Engineer: A tyrosine on a helix of the response regulator VraR meets side chains from both the first and third helices of our 68-residue minibinder.

The target sequence is: MVSPRITRRLLENFSAHIPGGGSSNGHREERLQRLTARERQVFVQVARGLSNSEIAATLYLAEATVKSHLGRILQELELRDRVQAVVFAYESRLVHPD

The starting binder is: MEEAFIKFLQSLVRKSLPEKIRIIERYIERLERRLASSSGGGKEIRRIIRILKSLLEEDKEDFKEENQ

Predicted structure:
């Protein structure tokens, strides 16, 4: 279950971190705001290069739960696979290369 | 380096799962050779290798599931 406070915090972060990034990916960036806080946490970790097992350990989730979240993330963002999710994360500047 | 990595990833989007696995493995080998022969830029190269290995692990797991 996702807390409303976490959802609000994610929305505020998106607004602050997407300066002019709404060109070809504007549709997906709008849908990104619909992700739950837990889905957002999973998405960011995937884009940072963590495996499902590493994400499960980091977020205190079962690995099957991580896979379920990733599936919902891909569906909500209309992304075909994990590769496309990483591309989108970099294009949306959710993950910085440091 | 980031632009080249993103372009590489975009080239994979339409590939079949076996093709993605092979292509990612080959790209990792190239990066590991660059890392071994280069004295600089290793942090970014290692980060890219980590991302590619996580993608490879998940693709291999997905491939097993499709063939079971």
């Amino acid at each position: 279950m996702v807390s409303p406070r976490i959802t609000r915090r994610l929305l505020e972060n998106f607004s602050a971190h997407i300066p002019g990034g709404g060109s070809s990916n504007g549709h997906r960036e709008e849908r990104l705001q619909r992700l739950t806080a837990r889905e957002r946490q999973v998405f960011v970790q995937v884009a940072r290069g963590l495996s499902n097992s590493e994400i499960a350990a980091t977020l205190y989730l079962a690995e099957a739960t991580v896979k379920s979240h990733l599936g919902r993330i891909l569906q909500e963002l209309e992304l075909r696979d994990r590769v496309q999710a990483v591309v989108f994360a970099y294009e949306s500047r959710l993950v910085h290369p440091d | 380096m980031e632009e080249a990595f993103i372009k590489f990833l975009q080239s994979l989007v339409r590939k079949s799962l076996p093709e993605k696995i092979r292509i990612i493995e080959r790209y990792i080998e190239r990066l590991e050779r660059r890392l071994a022969s280069s004295s600089g830029g290793g942090k970014e190269i290692r980060r890219i290798i980590r991302i590619l290995k996580s993608l490879l692990e998940e693709d291999k797991e997905d491939f097993k599931e499709e063939n079971q």

What surrounds that tyrosine?

Analyst: The target's Y90 extends a hydrophobic strip formed by V83, V86 and V87, bordered by charged D81, R82 and E91 and a loop around G49. All structures and binding effects here are computed predictions, not experimental measurements. Each mutant is compared with the template, the best design so far.

Engineer: What does I51V do in the binder's third helix?

Analyst: Predicted affinity is about the same, so the template stays. Isoleucine rests against the target's G49 and Y90, while the shorter valine keeps only G49, at no evident cost.

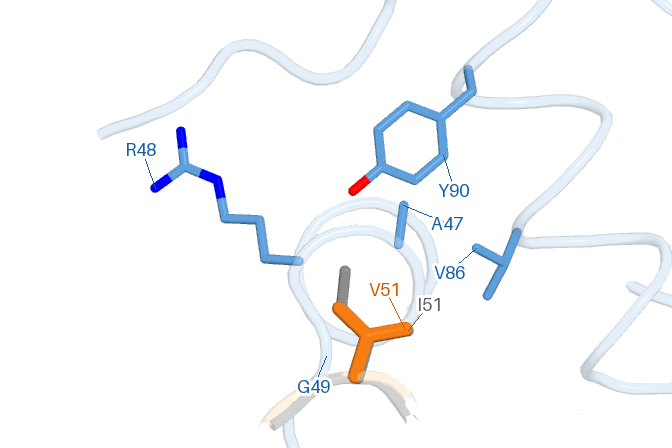
I51V, with the old side chain gray, the new one orange and target residues, including G49 and Y90, blue. Dashes in these pictures mark polar contacts in a single prediction; the description keeps to bonds found in a majority of the models.

Engineer: And E2R+S54T?

Analyst: Predicted affinity holds level, and neither change is kept. In the first helix, arginine preserves the contact with target Y90 and adds a hydrogen bond to its backbone. In the third, threonine retains serine's bond to the target's G49 backbone and also reaches S51. Meanwhile, binder R47 leaves target P97.

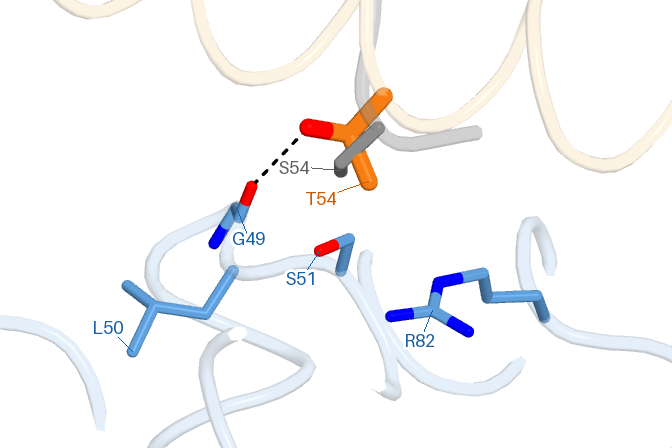
S54T beside target G49, L50, S51 and R82.

Engineer: What about E2D+R50E+E58L?

Analyst: Predicted affinity is lower, with no reliable placement of the binder, so the template stands. There, E2 meets target Y90, R50 grazes the target's G49 loop, and third-helix E58 forms hydrogen bonds with target N52 and a salt bridge with R82. Leucine cannot make those polar interactions, a plausible cost, though the changes are not separated.

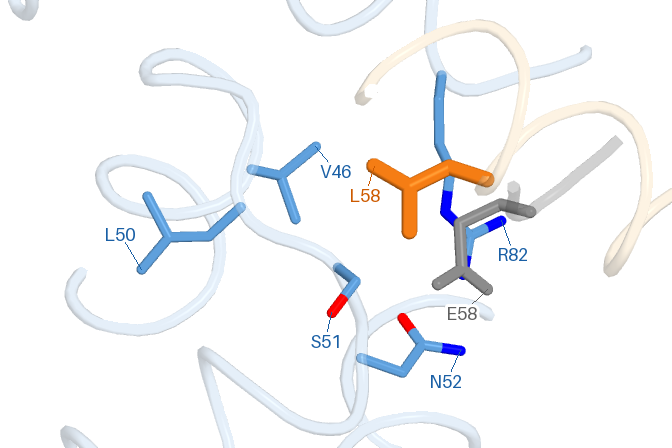
E58L near target S51, N52 and R82.

Engineer: How does F5M+L12F+E58K fare?

Analyst: It has lower predicted affinity and is dropped. In the template's first helix, F5 skims target Y90 and L12 lies against V83. The mutant's contacts are uncertain, but lysine at 58 could repel target R82, and phenylalanine could crowd V83.

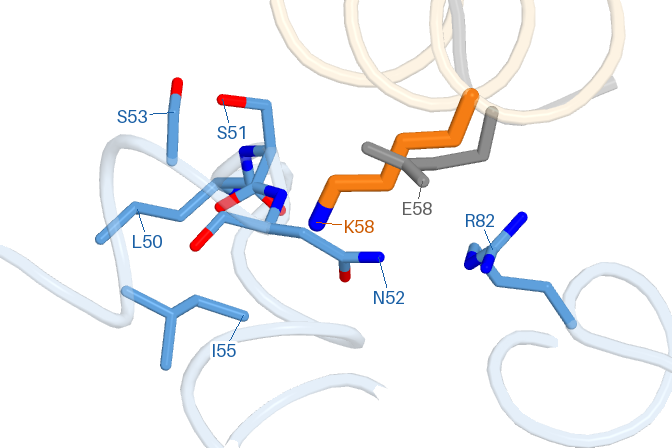
E58K overlaid on the template's pose, with target N52 and R82.

Engineer: And L12Q alone?

Analyst: Predicted affinity is lower, so leucine stays. No dependable binding arrangement emerges for glutamine. Leucine covers the target's V83, and a polar amide is probably a poor partner for that hydrocarbon surface.

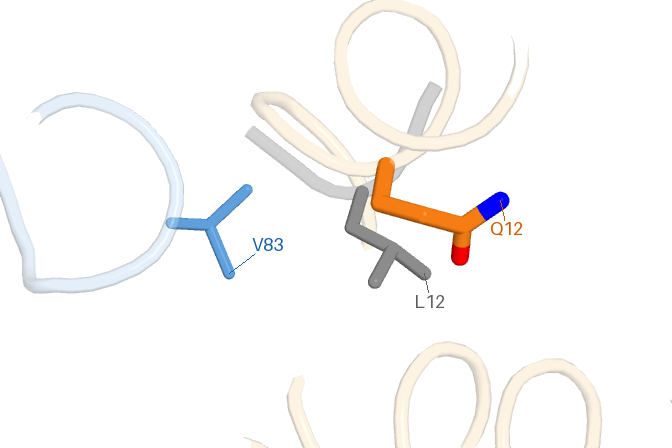
L12Q next to target V83.

Engineer: What happens with Q10R in the first helix?

Analyst: Predicted affinity is essentially unchanged, and the template remains. Glutamine touches target V87 and hydrogen-bonds to E91. Arginine makes a salt bridge with E91 but gives up V87, so gain and loss may cancel.

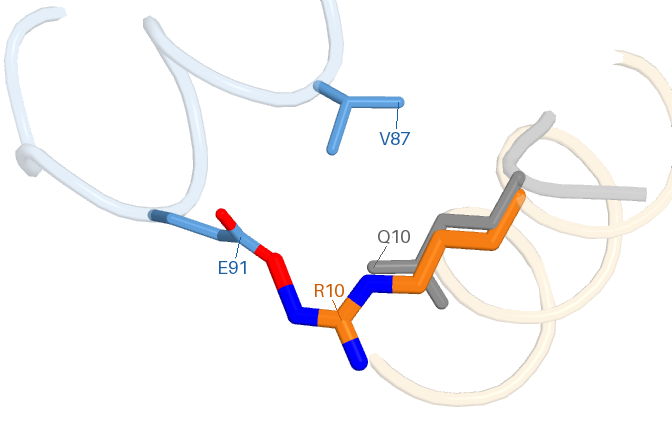
Q10R with target V87 and E91.

Engineer: How about E2I+K15D+E57Y?

Analyst: There is little difference in predicted affinity, so none is carried forward. Isoleucine meets target Y90 as glutamate does, loop position 15 has no lasting partner, and third-helix position 57 still only brushes target S51. Binder R47 gains a bond to the target's H96 backbone and binder I51 reaches V86, without apparent benefit.

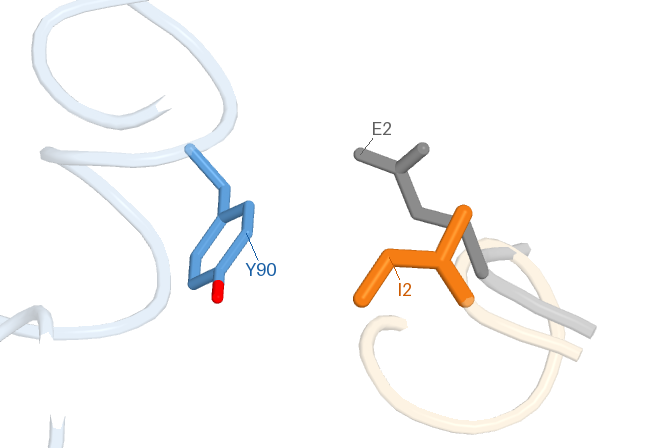
E2I beside target Y90, with the old binder overlaid on the new pose.

Engineer: What comes of L12F+E58D+D62E?

Analyst: Lower predicted affinity, and the template is retained. The mutant's pose is unresolved. Aspartate keeps E58's charge but may be too short for target N52 and R82, while phenylalanine may fit V83 poorly. Third-helix D62 has no stable target contact to lose, but no single change can be blamed.

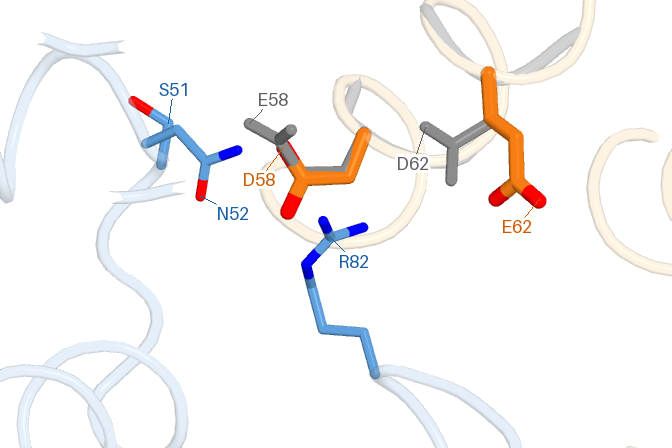
E58D+D62E overlaid on the template's pose, with target S51, N52 and R82.

Engineer: And E61N in the third helix?

Analyst: Predicted affinity hardly moves, so E61 stays. Its faint contact with target K67 disappears with asparagine, suggesting a peripheral position. Elsewhere, binder I51 gains target V86 and binder R47 loses P97.

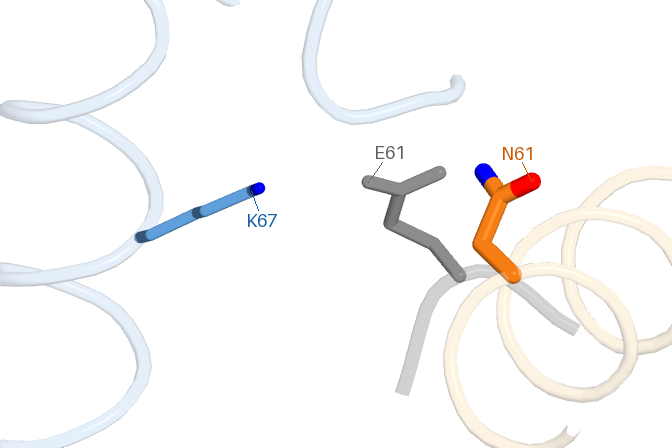
E61N with target K67.

Engineer: What does V13Y do at the end of the first helix?

Analyst: Predicted affinity is higher, and this mutant becomes the template. V13 touches target Q84 and makes a backbone hydrogen bond to R80. Tyrosine loses that bond but spreads across V83, Q84 and V87, so its ring probably helps by covering more of the hydrophobic strip. Binder R50 and I51 also gain target G49 and V86 respectively, while binder E65 loses its salt bridge to K67.

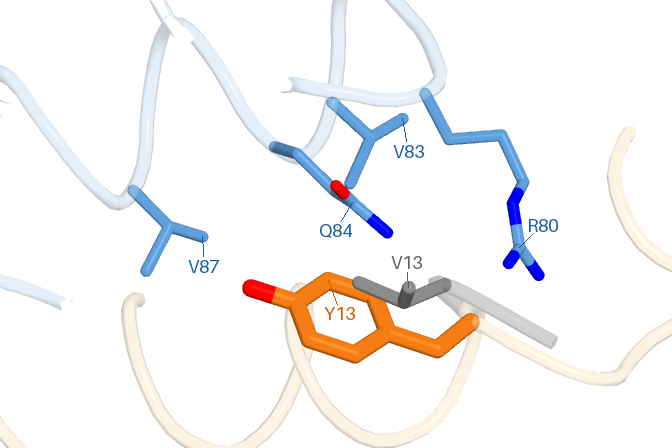
V13Y among target R80, V83, Q84 and V87.

Engineer: How does Q10W+K20Y+E57L compare?

Analyst: Its predicted affinity is far lower, and it is discarded without a trustworthy pose. Second-helix K20 forms a salt bridge with target D81 that neutral tyrosine cannot replace. Tryptophan may also be too bulky where Q10 meets target V87 and E91, whereas E57 has only glancing contacts to lose.

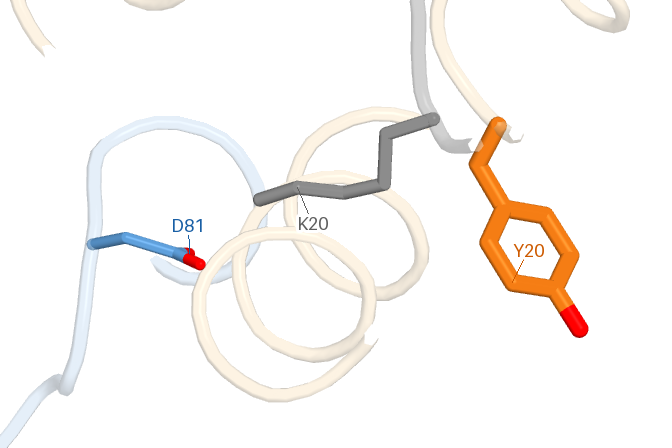
K20Y overlaid on the template's pose, with target D81.

Engineer: And Q10M+L55M+E58T?

Analyst: Predicted affinity is far lower, leaving the template in place. The binder cannot be positioned with confidence. Methionine would likely forfeit Q10's hydrogen bond to target E91, and threonine may not reach N52 as E58 does. Replacing third-helix L55 could also disturb its fit against target R82 and V83.

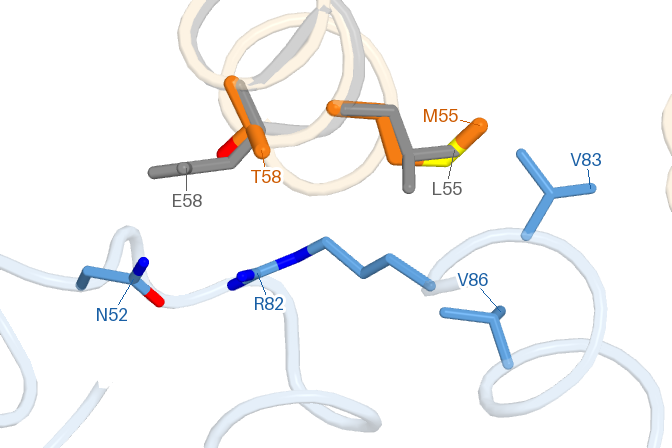
L55M+E58T overlaid on the template's pose, with target N52, R82, V83 and V86.

Engineer: What about Q10K+K20R?

Analyst: This pair gives higher predicted affinity, and both join the template. K10 turns the hydrogen bond with target E91 into a salt bridge and, unlike the earlier arginine, stays against V87. R20 maintains the bridge to target D81, although binder E58 loses N52. Lysine's hydrocarbon stem and charged tip seem to suit position 10, but either change could supply the gain.

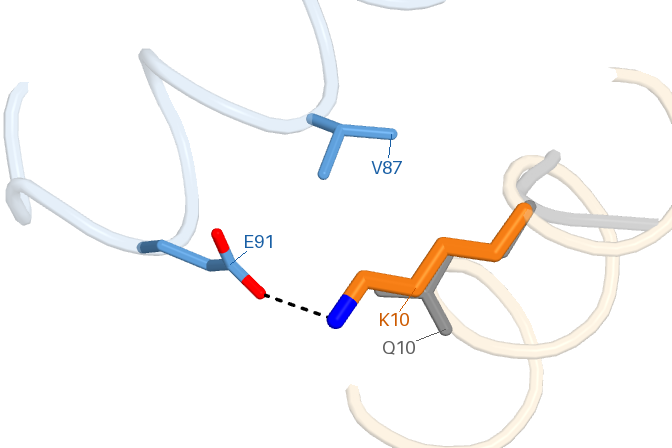
Q10K with target V87 and E91.

Engineer: What follows from R47Q+S54T+D59A, all in the third helix?

Analyst: Predicted affinity is higher, making this the template. Position 47 switches its hydrogen bond from the target's H96 backbone to that of R48. S54 by now only skirts the target, whereas threonine bonds to the G49 backbone and nestles against S51 and R82. Position 59 has no regular partner, while binder I6 gains target E91 and binder K43 gains D98. A firmer hold around the loop may help, but S54T is neutral alongside E2R, so it cannot simply take the credit.

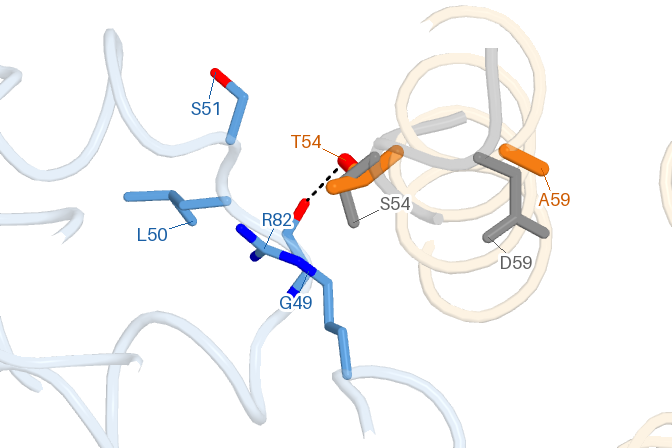
S54T+D59A with target G49, L50, S51 and R82.

Engineer: And I6V+G41H+I48H?

Analyst: The mutant has higher predicted affinity, and all three are carried forward. In the first helix, the smaller valine keeps target Y90 but releases E91. Loop position 41 stays unengaged, third-helix position 48 begins to graze Y90, and binder L9 loses target V83. These contacts do not explain the gain.

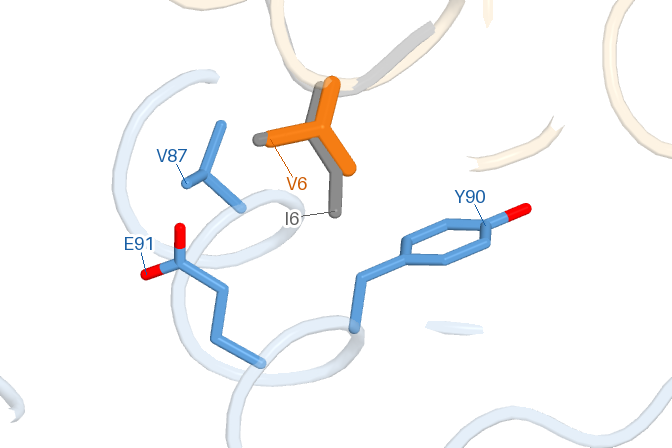
I6V near target V87, Y90 and E91, with the old binder overlaid on the new pose.

Engineer: What does P18A do in the second helix?

Analyst: Predicted affinity is much the same, so proline stays. Neither residue makes lasting contact with the target.

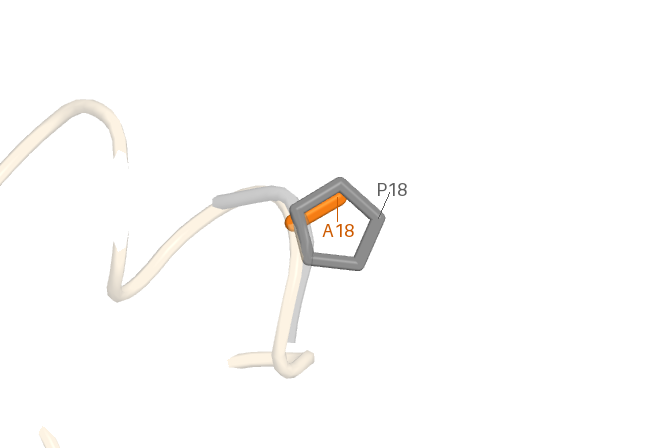
P18A, with no target residue near enough to show.

Engineer: How about R26A+E29K+S39P?

Analyst: They leave predicted affinity about level and are not adopted. Second-helix positions 26 and 29 and loop position 39 lack persistent target contacts before and after, which may explain their tolerance.

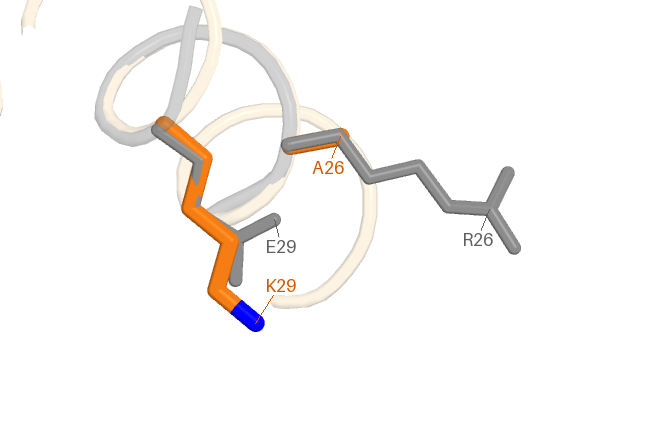
R26A+E29K, with no target residue close enough to appear.

Engineer: And L9F+R14H+I51L?

Analyst: Predicted affinity is far lower, so the template holds. First-helix F9 adds target V83 to leucine's V86 and V87, loop position 14 newly brushes R80, and L51 keeps isoleucine's partners. However, binder R20 now sits near the like-charged target R80, and binder T54 loses R82. Repulsion or a strained fit could be responsible, though no change is isolated.

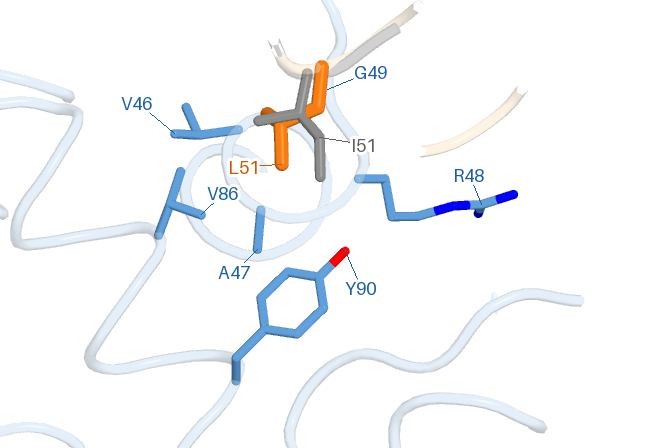
I51L among target G49, V86 and Y90.

Engineer: Which design comes out best overall?

Analyst: The one carrying I6V+Q10K+V13Y+K20R+G41H+R47Q+I48H+S54T+D59A, with far higher predicted affinity than the start and a confidently modelled interface.

Its sequence is: MEEAFVKFLKSLYRKSLPERIRIIERYIERLERRLASSSGHGKEIRQHIRILKTLLEEAKEDFKEENQ

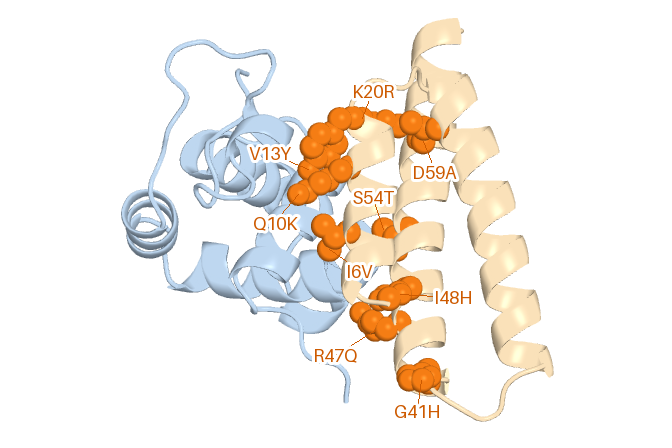
The final complex, with the target pale blue, the binder pale orange and side chains that differ from the start as orange spheres.

Engineer: What does this target want from a binder?

Analyst: The predictions favor hydrophobic cover over the target's V83, V86 and V87, supplied by binder L9, L12, Y13, I51 and L55. Single changes support tyrosine over valine at 13 and leucine over glutamine at 12. Binder E2, F5, V6 and I51 surround target Y90, with some latitude at 2 and room for valine at 51.

Around that core, they favor complementary charges: lysine at 10 for target E91, a positive residue at 20 for D81, and glutamate at 58 for R82. Binder Q47 and T54 provide hydrogen bonds to the target's R48 and G49 backbones. These preferences rest mostly on combined changes, so they are less certain. With the same caution, the predictions argue against phenylalanine at 9 or 12, tryptophan or methionine at 10, removing the charge at 20, and shortening, neutralizing or reversing the charged side chain at 58.